# Designing a minibinder against a pepsin F-like protein

A phenylalanine at the end of a β-strand, with leucines and isoleucines nearby, marks this site on a pepsin F-like protein from Laurasiatheria. The starting binder, a 71-residue miniprotein, paired its own strand with that one and laid a helix alongside. All structures were computed, and each outcome describes a predicted shift in binding rather than an experimental result.

Target sequence: PQFGGLVDESQAFGLSLREPSKFMEYAVFDGILGLGYPSLGLGGTLPIFDNLWKQGLISEERFAFYLSKKEEEGSVVMFGGVDHSYYSGELNWVPVSKALYWQLSVDSISMNEMVIACDGGCEAIIDTGTSLLIGPSDVVFNIQKIIDAKQSYSGEYIIDCDAVSTLPDIVFTINGINYSVPASAYIREDHQGTCYSNFDEGKGGLLLSDSWILGDVFLRLYFTVFDRGNNTIGLAPAV

Starting binder: GPRPRPINQRAAGKIAVIVKRFMPEATFILVFFRGGLVDFVKAWDKDGNLLQIDDESEAEMMDEIDEVQRQ

Predicted starting complex, target first:
Amino acid sequence: PQFGGLVDESQAFGLSLREPSKFMEYAVFDGILGLGYPSLGLGGTLPIFDNLWKQGLISEERFAFYLSKKEEEGSVVMFGGVDHSYYSGELNWVPVSKALYWQLSVDSISMNEMVIACDGGCEAIIDTGTSLLIGPSDVVFNIQKIIDAKQSYSGEYIIDCDAVSTLPDIVFTINGINYSVPASAYIREDHQGTCYSNFDEGKGGLLLSDSWILGDVFLRLYFTVFDRGNNTIGLAPAV
Amino acid sequence: GPRPRPINQRAAGKIAVIVKRFMPEATFILVFFRGGLVDFVKAWDKDGNLLQIDDESEAEMMDEIDEVQRQ
């Protein structure tokens, strides 16, 4: 298994909160040449993206992800700029809240205009390397109860497939703007016809954190720009 | 059903470096994925001109990209 898996990532995040020197050693092995922040390159190397920018190899100090709504088809990663054809409307720019991962503040999480999580705010990491919506254990457990998902023998949360047509959106309010996640996105169906919740709880170090990880479930809905030059994340509805 | 595996962020950065080596004038790079693997790339220079390389160079570039993805 790779270091970037959910279990490995939650352990790395937990170390960053409790034992920063151990976290840096852990991060160097698995993420050093990725698209992370320069702080992860303390082992004497800069992340590949920062090196490209410093060498004048890309026009703008930004990269962007469009994840295809229909499986893997048509997904695109952009370096040095943004292709405006992959989103609608304007990008909404959100400050990066902590320079460890691409992280932003979430104002609240609601359903039917009632706050169900993140009351008073919380943090979320935007991570293309995570599949699902990962949140604190107690919060995710409550969400699973609200949507009537039941934990299976194997630990996955199973839900009636008919729920897709009846459950309301779950809304992430970020920098005053609402980002809706419909049931068709937070519930998935496998090839045997079983439906699962796409909310999952953190493991290891994330068990001790109030942070979320917004993975591909979110990123398929929202085109995302990572702007290293301004330390902001841009969000807009993906086409 | 289960979703395809996420795009490997670590590999994406390495891919951009490879593309820049084969197309040194590139300042804007698009990497297109199919099935979680790179399908093709496009790159433009600072003036917005689409860059082209010969078929043999492109094949060599794609071989290096494939190697990075297998890691």
């Amino acid at each position: 298994p790779q270091f970037g898996g959910l279990v490995d990532e939650s352990q790395a995040f937990g170390l960053s909160l409790r034992e920063p020197s151990k976290f840096m050693e852990y991060a160097v092995f698995d993420g050093i040449l990725g698209l992370g922040y320069p702080s992860l390159g303390l082992g004497g190397t800069l992340p590949i993206f920062d090196n490209l920018w410093k060498q004048g190899l890309i026009s703008e100090e930004r990269f962007a992800f469009y994840l295809s709504k229909k499986e893997e088809e048509g997904s695109v990663v952009m370096f040095g700029g943004v292709d405006h054809s992959y989103y609608s409307g304007e990008l909404n720019w959100v400050p990066v809240s902590k320079a460890l991962y691409w992280q932003l503040s979430v104002d609240s999480i609601s359903m039917n205009e009632m706050v169900i999580a993140c009351d008073g705010g919380c943090e979320a990491i935007i991570d293309t390397g995570t599949s699902l919506l990962i949140g604190p254990s107690d919060v995710v457990f409550n969400i699973q109860k609200i949507i009537d998902a039941k934990q299976s023998y194997s630990g996955e949360y199973i839900i009636d497939c008919d729920a897709v047509s009846t459950l309301p959106d779950i809304v992430f309010t970020i920098n005053g703007i609402n980002y809706s996640v419909p049931a068709s996105a937070y519930i998935r169906e496998d090839h045997q016809g079983t439906c699962y919740s796409n909310f999952d709880e953190g493991k290891g170090g994330l068990l001790l954190s109030d942070s979320w990880i917004l993975g591909d479930v979110f990123l398929r809905l929202y085109f995302t720009v990572f702007d290293r030059g301004n330390n902001t994340i841009g969000l807009a509805p993906a086409v | 059903g289960p979703r395809p595996r996420p795009i490997n962020q670590r590999a994406a950065g390495k891919i951009a470096v490879i593309v820049k080596r084969f197309m040194p004038e590139a300042t804007f790079i698009l990497v297109f994925f199919r099935g979680g693997l790179v399908d093709f790339v496009k790159a433009w220079d600072k003036d917005g001109n689409l860059l082209q390389i010969d078929d043999e160079s492109e094949a060599e570039m794609m071989d290096e990209i494939d190697e990075v993805q297998r890691q």

In each round, a script made changes to the current lead, the best design up to that point, and the result was compared with it.

## Round 1: G13N

G13N was predicted to weaken binding and was not kept. Gly13, in the binder's helix, had lain just within reach of target Leu35, Ile48 and Phe79. Asparagine grazed only Phe79, and the binder shifted, losing the hydrogen bond from its Lys20 to the target. A polar side chain may fit poorly against this nonpolar patch.

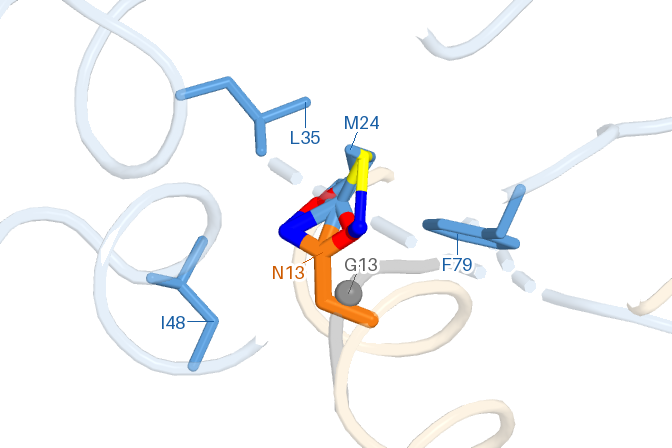
G13N near target Leu35, Ile48 and Phe79, with the old side chain in gray, the new one in orange and target residues in blue. These views use one predicted model apiece and draw its polar contacts as dashes; the text counts only contacts that most of the models share.

## Round 2: K20H

The prediction for K20H was neutral, so the lead stood. Lys20, further along the helix, had rested on target Leu57 and hydrogen-bonded to its backbone. Histidine kept only the packing, suggesting that the bond was dispensable.

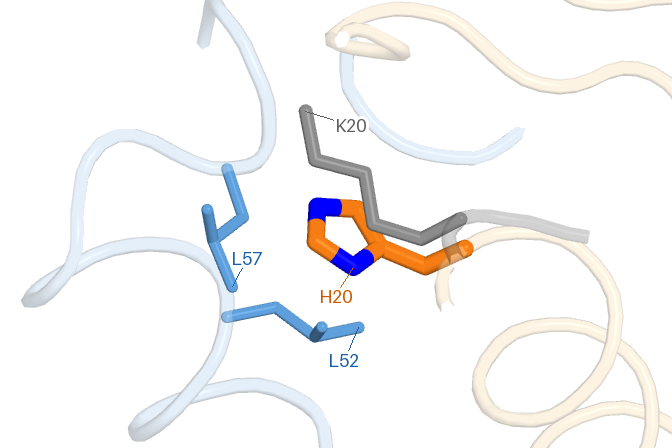
K20H beside target Leu52 and Leu57.

## Round 3: Q9E and F28H

Together, Q9E and F28H were predicted to leave binding about the same, and neither was adopted. In the binder's N-terminal loop, glutamate retained glutamine's hydrogen bond to target Thr128 and packed against Phe65. On the binder's strand, histidine gave up phenylalanine's packing on target Gly81 and Val82 for glancing contacts. The pose moved, and gains may have offset losses.

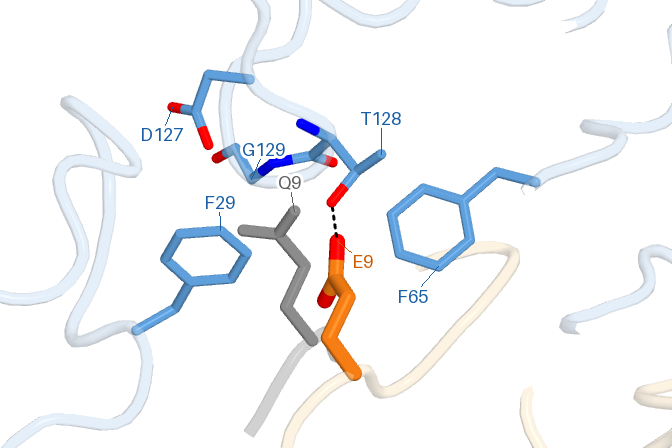
Q9E with target Phe65, Asp127 and Thr128.

## Round 4: V31W and R34Y

V31W with R34Y was predicted to be strongly deleterious, and both were dropped. Val31, midway along the binder's strand, had bonded to the backbone of target Val77 and packed on Phe79. Tryptophan did both and also pressed on Val77. Tyr34 leaned on target Glu73, which arginine had only brushed. These added contacts did not explain the loss.

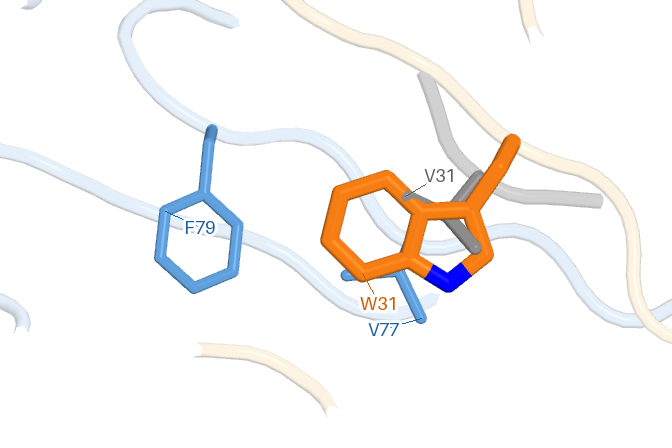
V31W against target Val77 and Phe79.

## Round 5: F33D

Predicted binding fell sharply with F33D, which was discarded. The ring of binder Phe33 had covered target Ser75 and Val77. Aspartate lost that packing and the backbone bond to Gly74, keeping the one to Ser75. A short, charged side chain is probably a poor cover for a valine.

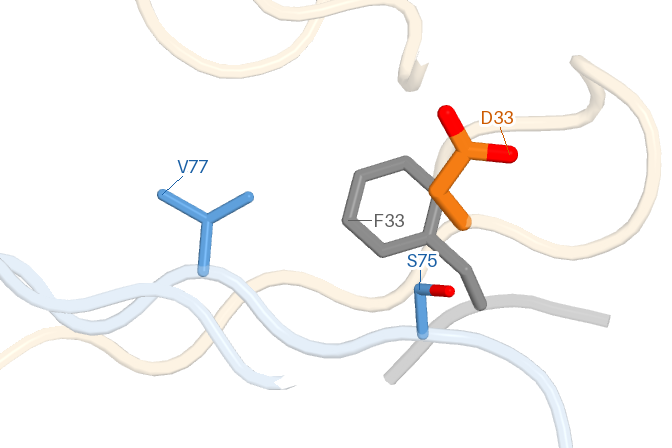
F33D opposite target Ser75 and Val77.

## Round 6: R3P, A16P and T27V

The set of R3P, A16P and T27V was predicted to be neutral and was left behind. Binder position 3 had no stable contact before or after. In the helix, Pro16 added target Leu52 to alanine's contact with Phe79. On the strand, Val27 still packed on target Ile58 and Ser59 but, lacking a hydroxyl, lost threonine's side-chain bond to Ser59.

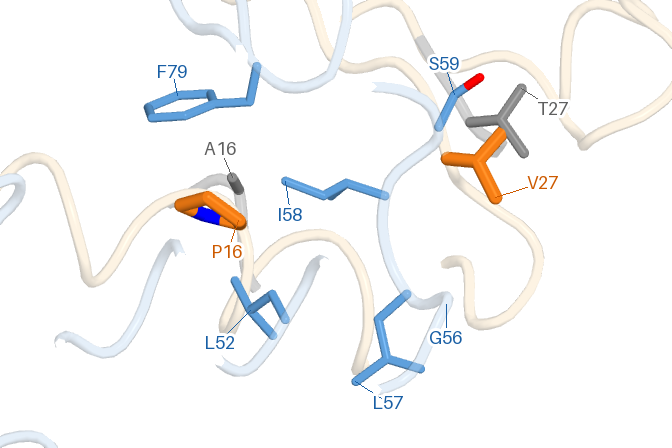
T27V and A16P with target Leu52, Ile58, Ser59 and Phe79.

## Round 7: V31F

V31F was predicted to diminish binding greatly, so valine stayed. Like tryptophan, phenylalanine preserved the backbone pairing and touched both target Val77 and Phe79. The shared outcome suggests that an aromatic ring is too bulky here, or that β-branched valine better supports the strand.

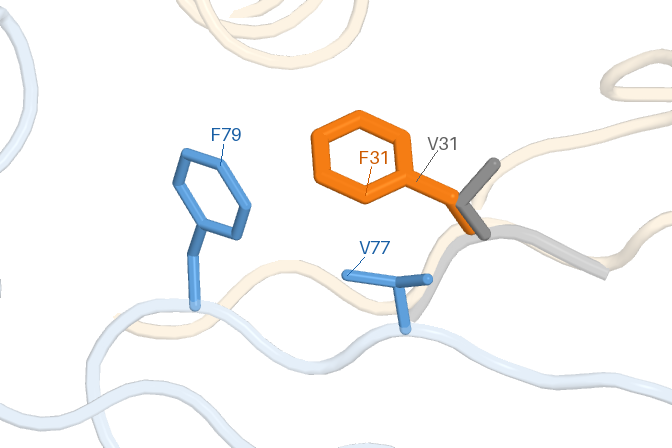
V31F against target Val77 and Phe79.

## Round 8: P2L

P2L was predicted to boost binding and gave a new lead. Near the binder's N-terminus, proline had rested on target Asp190, whereas leucine reached Leu132 and Arg188. The longer, nonpolar side chain may have anchored the tail better, although the pose also shifted and binder Arg34 gained a hydrogen bond to the backbone of target Glu72.

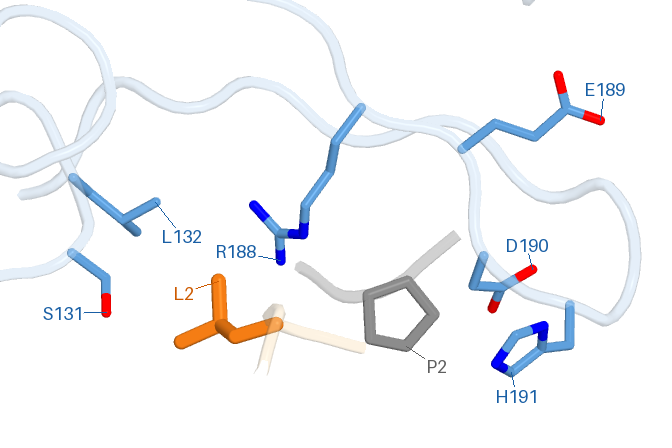
P2L among target Leu132, Arg188 and Asp190.

## Round 9: A12I

A12I made no appreciable difference to predicted binding and was set aside. Ala12, at the start of the binder's helix, had scarcely reached target Phe79, while isoleucine packed on both Phe65 and Phe79. The binder moved and several of its tail contacts disappeared, perhaps cancelling the gain.

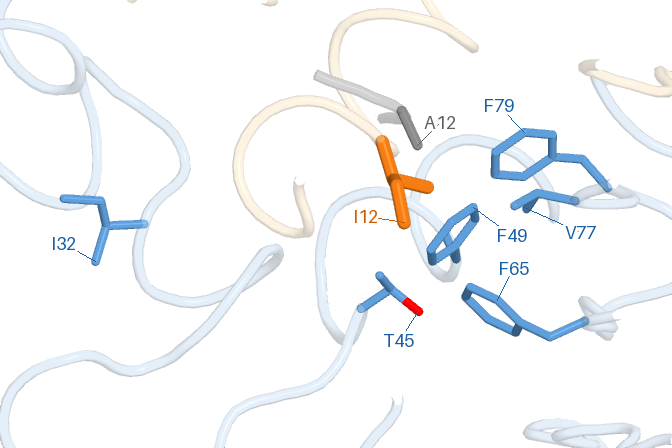
A12I near target Phe65, Val77 and Phe79.

## Round 10: A12V and T27V

Pairing A12V with T27V was predicted to be neutral, leaving the lead in place. Binder Val12 reached target Val77 and Phe79, going further than alanine. Val27 kept the backbone pairing with target Ser59 without threonine's side-chain bond, again hinting that the hydroxyl was not essential.

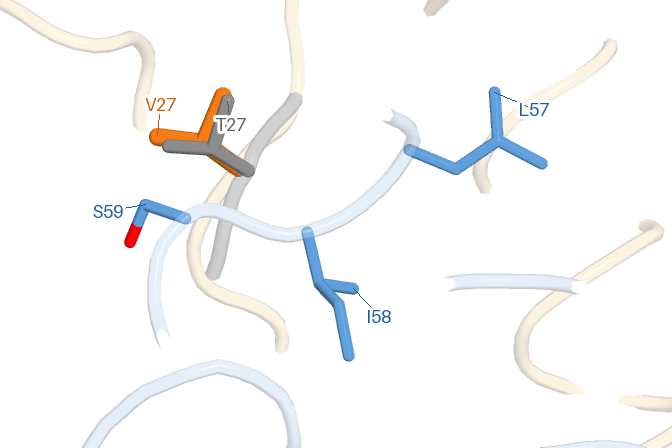
T27V beside target Leu57, Ile58 and Ser59.

## Round 11: R3V and K46R

R3V and K46R had little predicted effect on binding and were not retained. Binder Arg3 had bonded to the backbone of target Lys69 and packed on Glu71, but also sat near the like charge of Arg220. Valine shed favorable and unfavorable contacts alike. Arg46, in a binder loop, only skimmed target Gly56, where lysine had made no lasting contact.

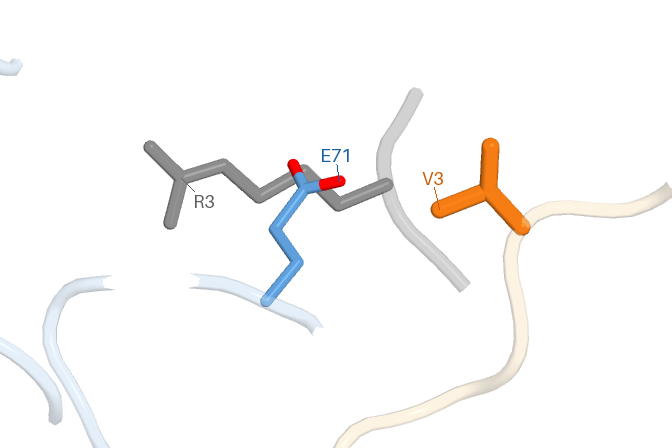
R3V near target Glu71, with the old binder overlaid on the new pose.

## Round 12: K20R

K20R was predicted to be deleterious, and lysine remained. Arginine reproduced both the packing on target Leu57 and the bond to its backbone, so local contacts did not account for the result. The pose shifted, and the binder's tail lost contacts with target Leu67 and Glu71.

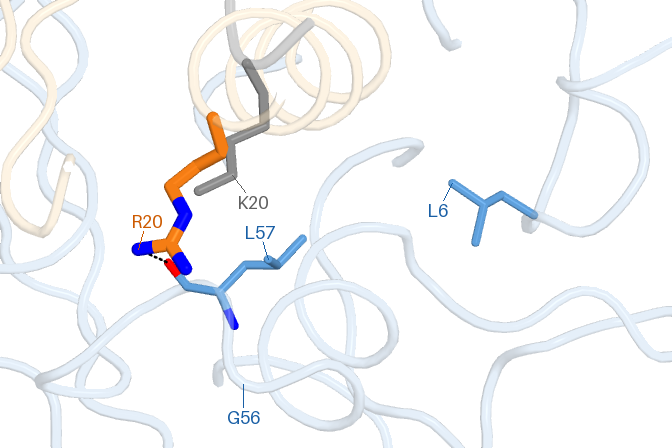
K20R beside target Gly56 and Leu57.

## Round 13: A16P

On its own, A16P was predicted to be neutral and was not taken up. The proline ring again extended alanine's contact from target Phe79 to Leu52. Binder Ile7 meanwhile came away from target Leu67 and Val77, a possible counterweight.

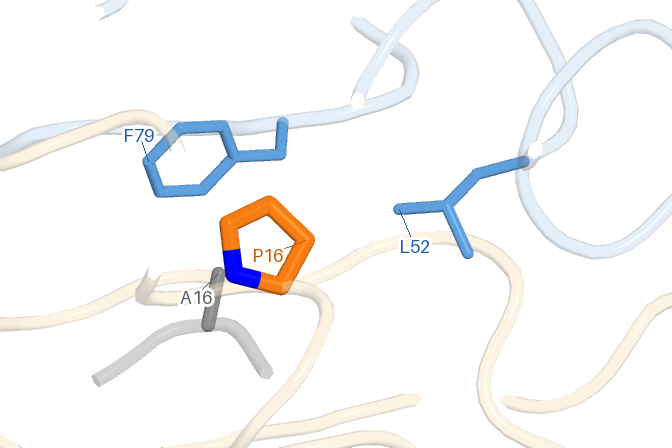
A16P against target Leu52 and Phe79.

## Round 14: R10K and F33H

R10K combined with F33H was predicted to weaken binding severely, and the pair was rejected. Binder Arg10 had only grazed target Leu33 in this lead, and lysine made no steady contact. His33 kept the backbone bond to target Ser75 but lost phenylalanine's packing on Val77. That echoed F33D and suggests a need for nonpolar cover, though the two changes were not separated.

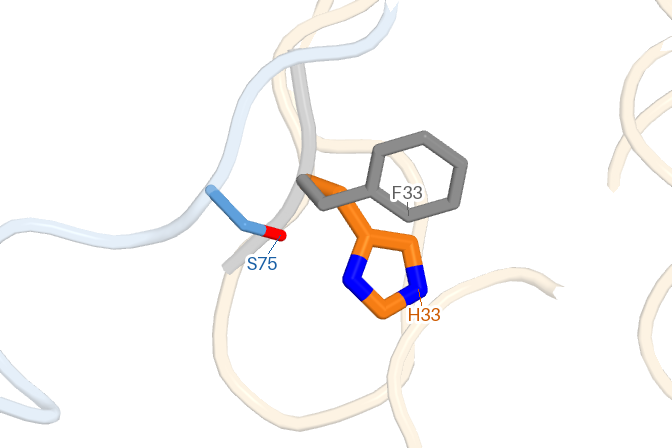
F33H near target Ser75, with the old binder overlaid on the new pose.

## Round 15: A11N, A12I and A16P

A11N, A12I and A16P together were predicted to strengthen binding, and all were carried forward. Asn11, just before the binder's helix, brushed target Thr45, where alanine had no stable partner. Ile12 went well beyond alanine's light touch, packing on target Leu35, Phe65, Val77 and Phe79, while Pro16 added Leu52. Since A12I and A16P had each been neutral alone, the gain may have come from their combination, from Asn11, or from all three.

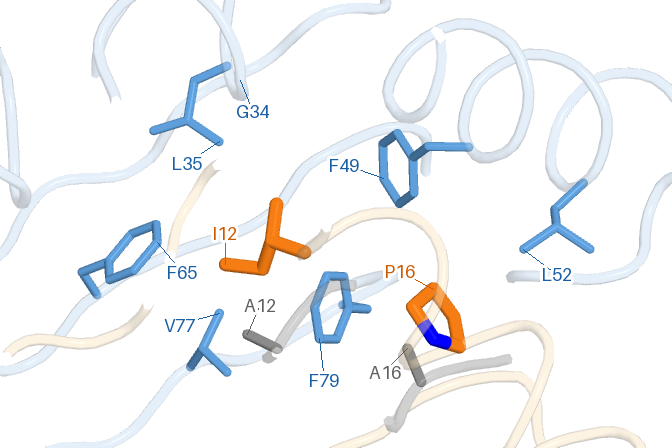
A12I and A16P with target Leu35, Leu52, Phe65, Val77 and Phe79.

## Round 16: F28L and L30K

F28L with L30K was predicted to be beneficial, and this design became the current lead. Binder Phe28 had spread over target Met78, Gly81, Val82 and Asp83, but leucine touched only Gly81. Lys30 gave up leucine's contact with target Tyr86, still lay across Val76 and Met78, and formed a salt bridge with Asp83. Lysine's long carbon chain and charged tip plausibly suit that mixed surface, but the pose moved and neither change was tested alone.

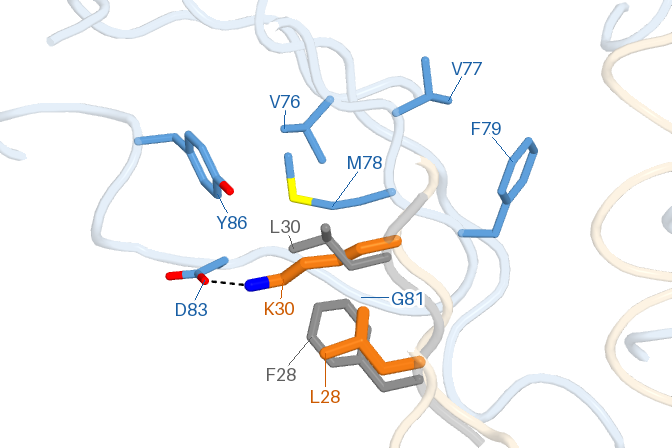
L30K and F28L with target Val76, Met78, Gly81, Asp83 and Tyr86.

## Round 17: G35P

Binding was predicted to diminish with G35P, so glycine was retained. Just past the binder's strand, Gly35 had made a backbone hydrogen bond with target Glu72. Proline lost it and the pose shifted, probably because proline has no amide hydrogen and restricts the backbone.

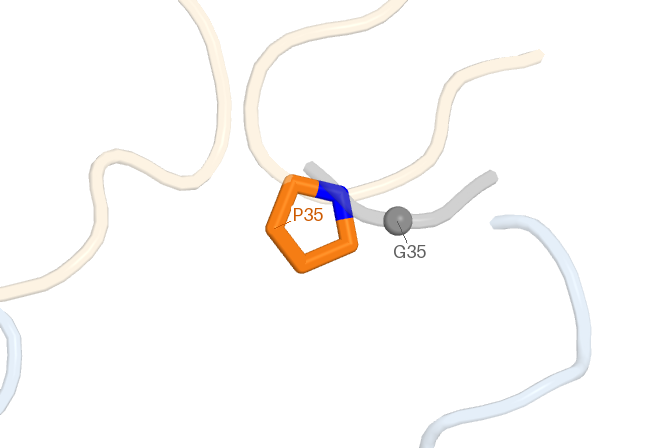
G35P, with the old binder overlaid on the new pose and no target residue near enough to draw.

## Round 18: K30N

K30N was predicted to weaken binding and was not adopted. Asparagine still touched target Val76 and Met78 but lost both the packing and the salt bridge with Asp83. This supports a role for lysine's reach and charge.

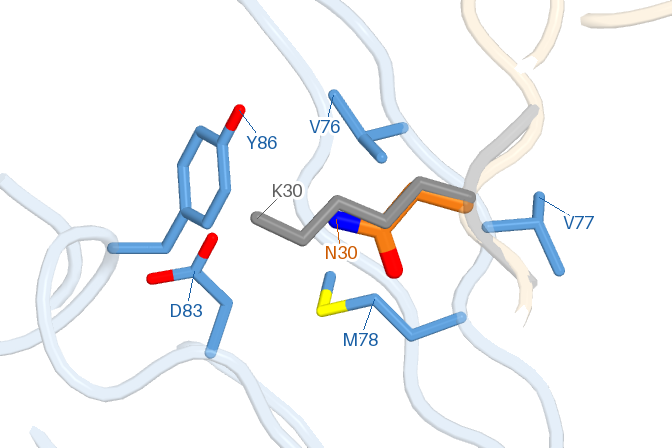
K30N with target Val76, Met78 and Asp83.

## The final design

The best design came from round 16 and carried P2L, A11N, A12I, A16P, F28L and L30K. It was predicted to bind far better than the start, with a confidently modelled interface. In that model, binder Leu2 rested on target His191, and binder Asn11 hydrogen-bonded to target Phe29 and Asp30.

Final binder: GLRPRPINQRNIGKIPVIVKRFMPEATLIKVFFRGGLVDFVKAWDKDGNLLQIDDESEAEMMDEIDEVQRQ

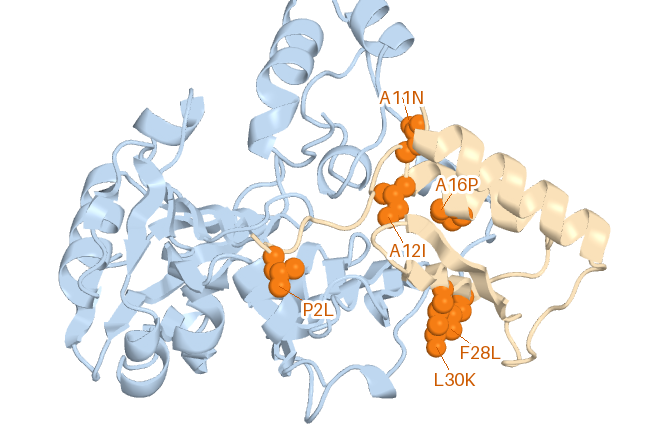
The final complex, with the target in pale blue, the binder in pale orange and side chains that differ from the start as orange spheres.

## What this target wants

The predictions favored a binder strand paired with the target from Gly74 to Phe79. On it, they favored a compact valine at position 31 by target Phe79, phenylalanine at 33 over target Val77, and lysine at 30 reaching target Asp83, with glycine following at 35. In the helix, nonpolar Ile12 and Pro16 against the patch around target Phe79 were favored only as a set with Asn11. Leucine was preferred to proline at binder position 2, while positions 3 and 27 appeared tolerant.

The computed outcomes argued against aromatic rings at binder position 31, polar or charged replacements at 33, asparagine at 13 or 30, arginine at 20 and proline at 35. Extra contacts alone were no reliable sign of better predicted binding.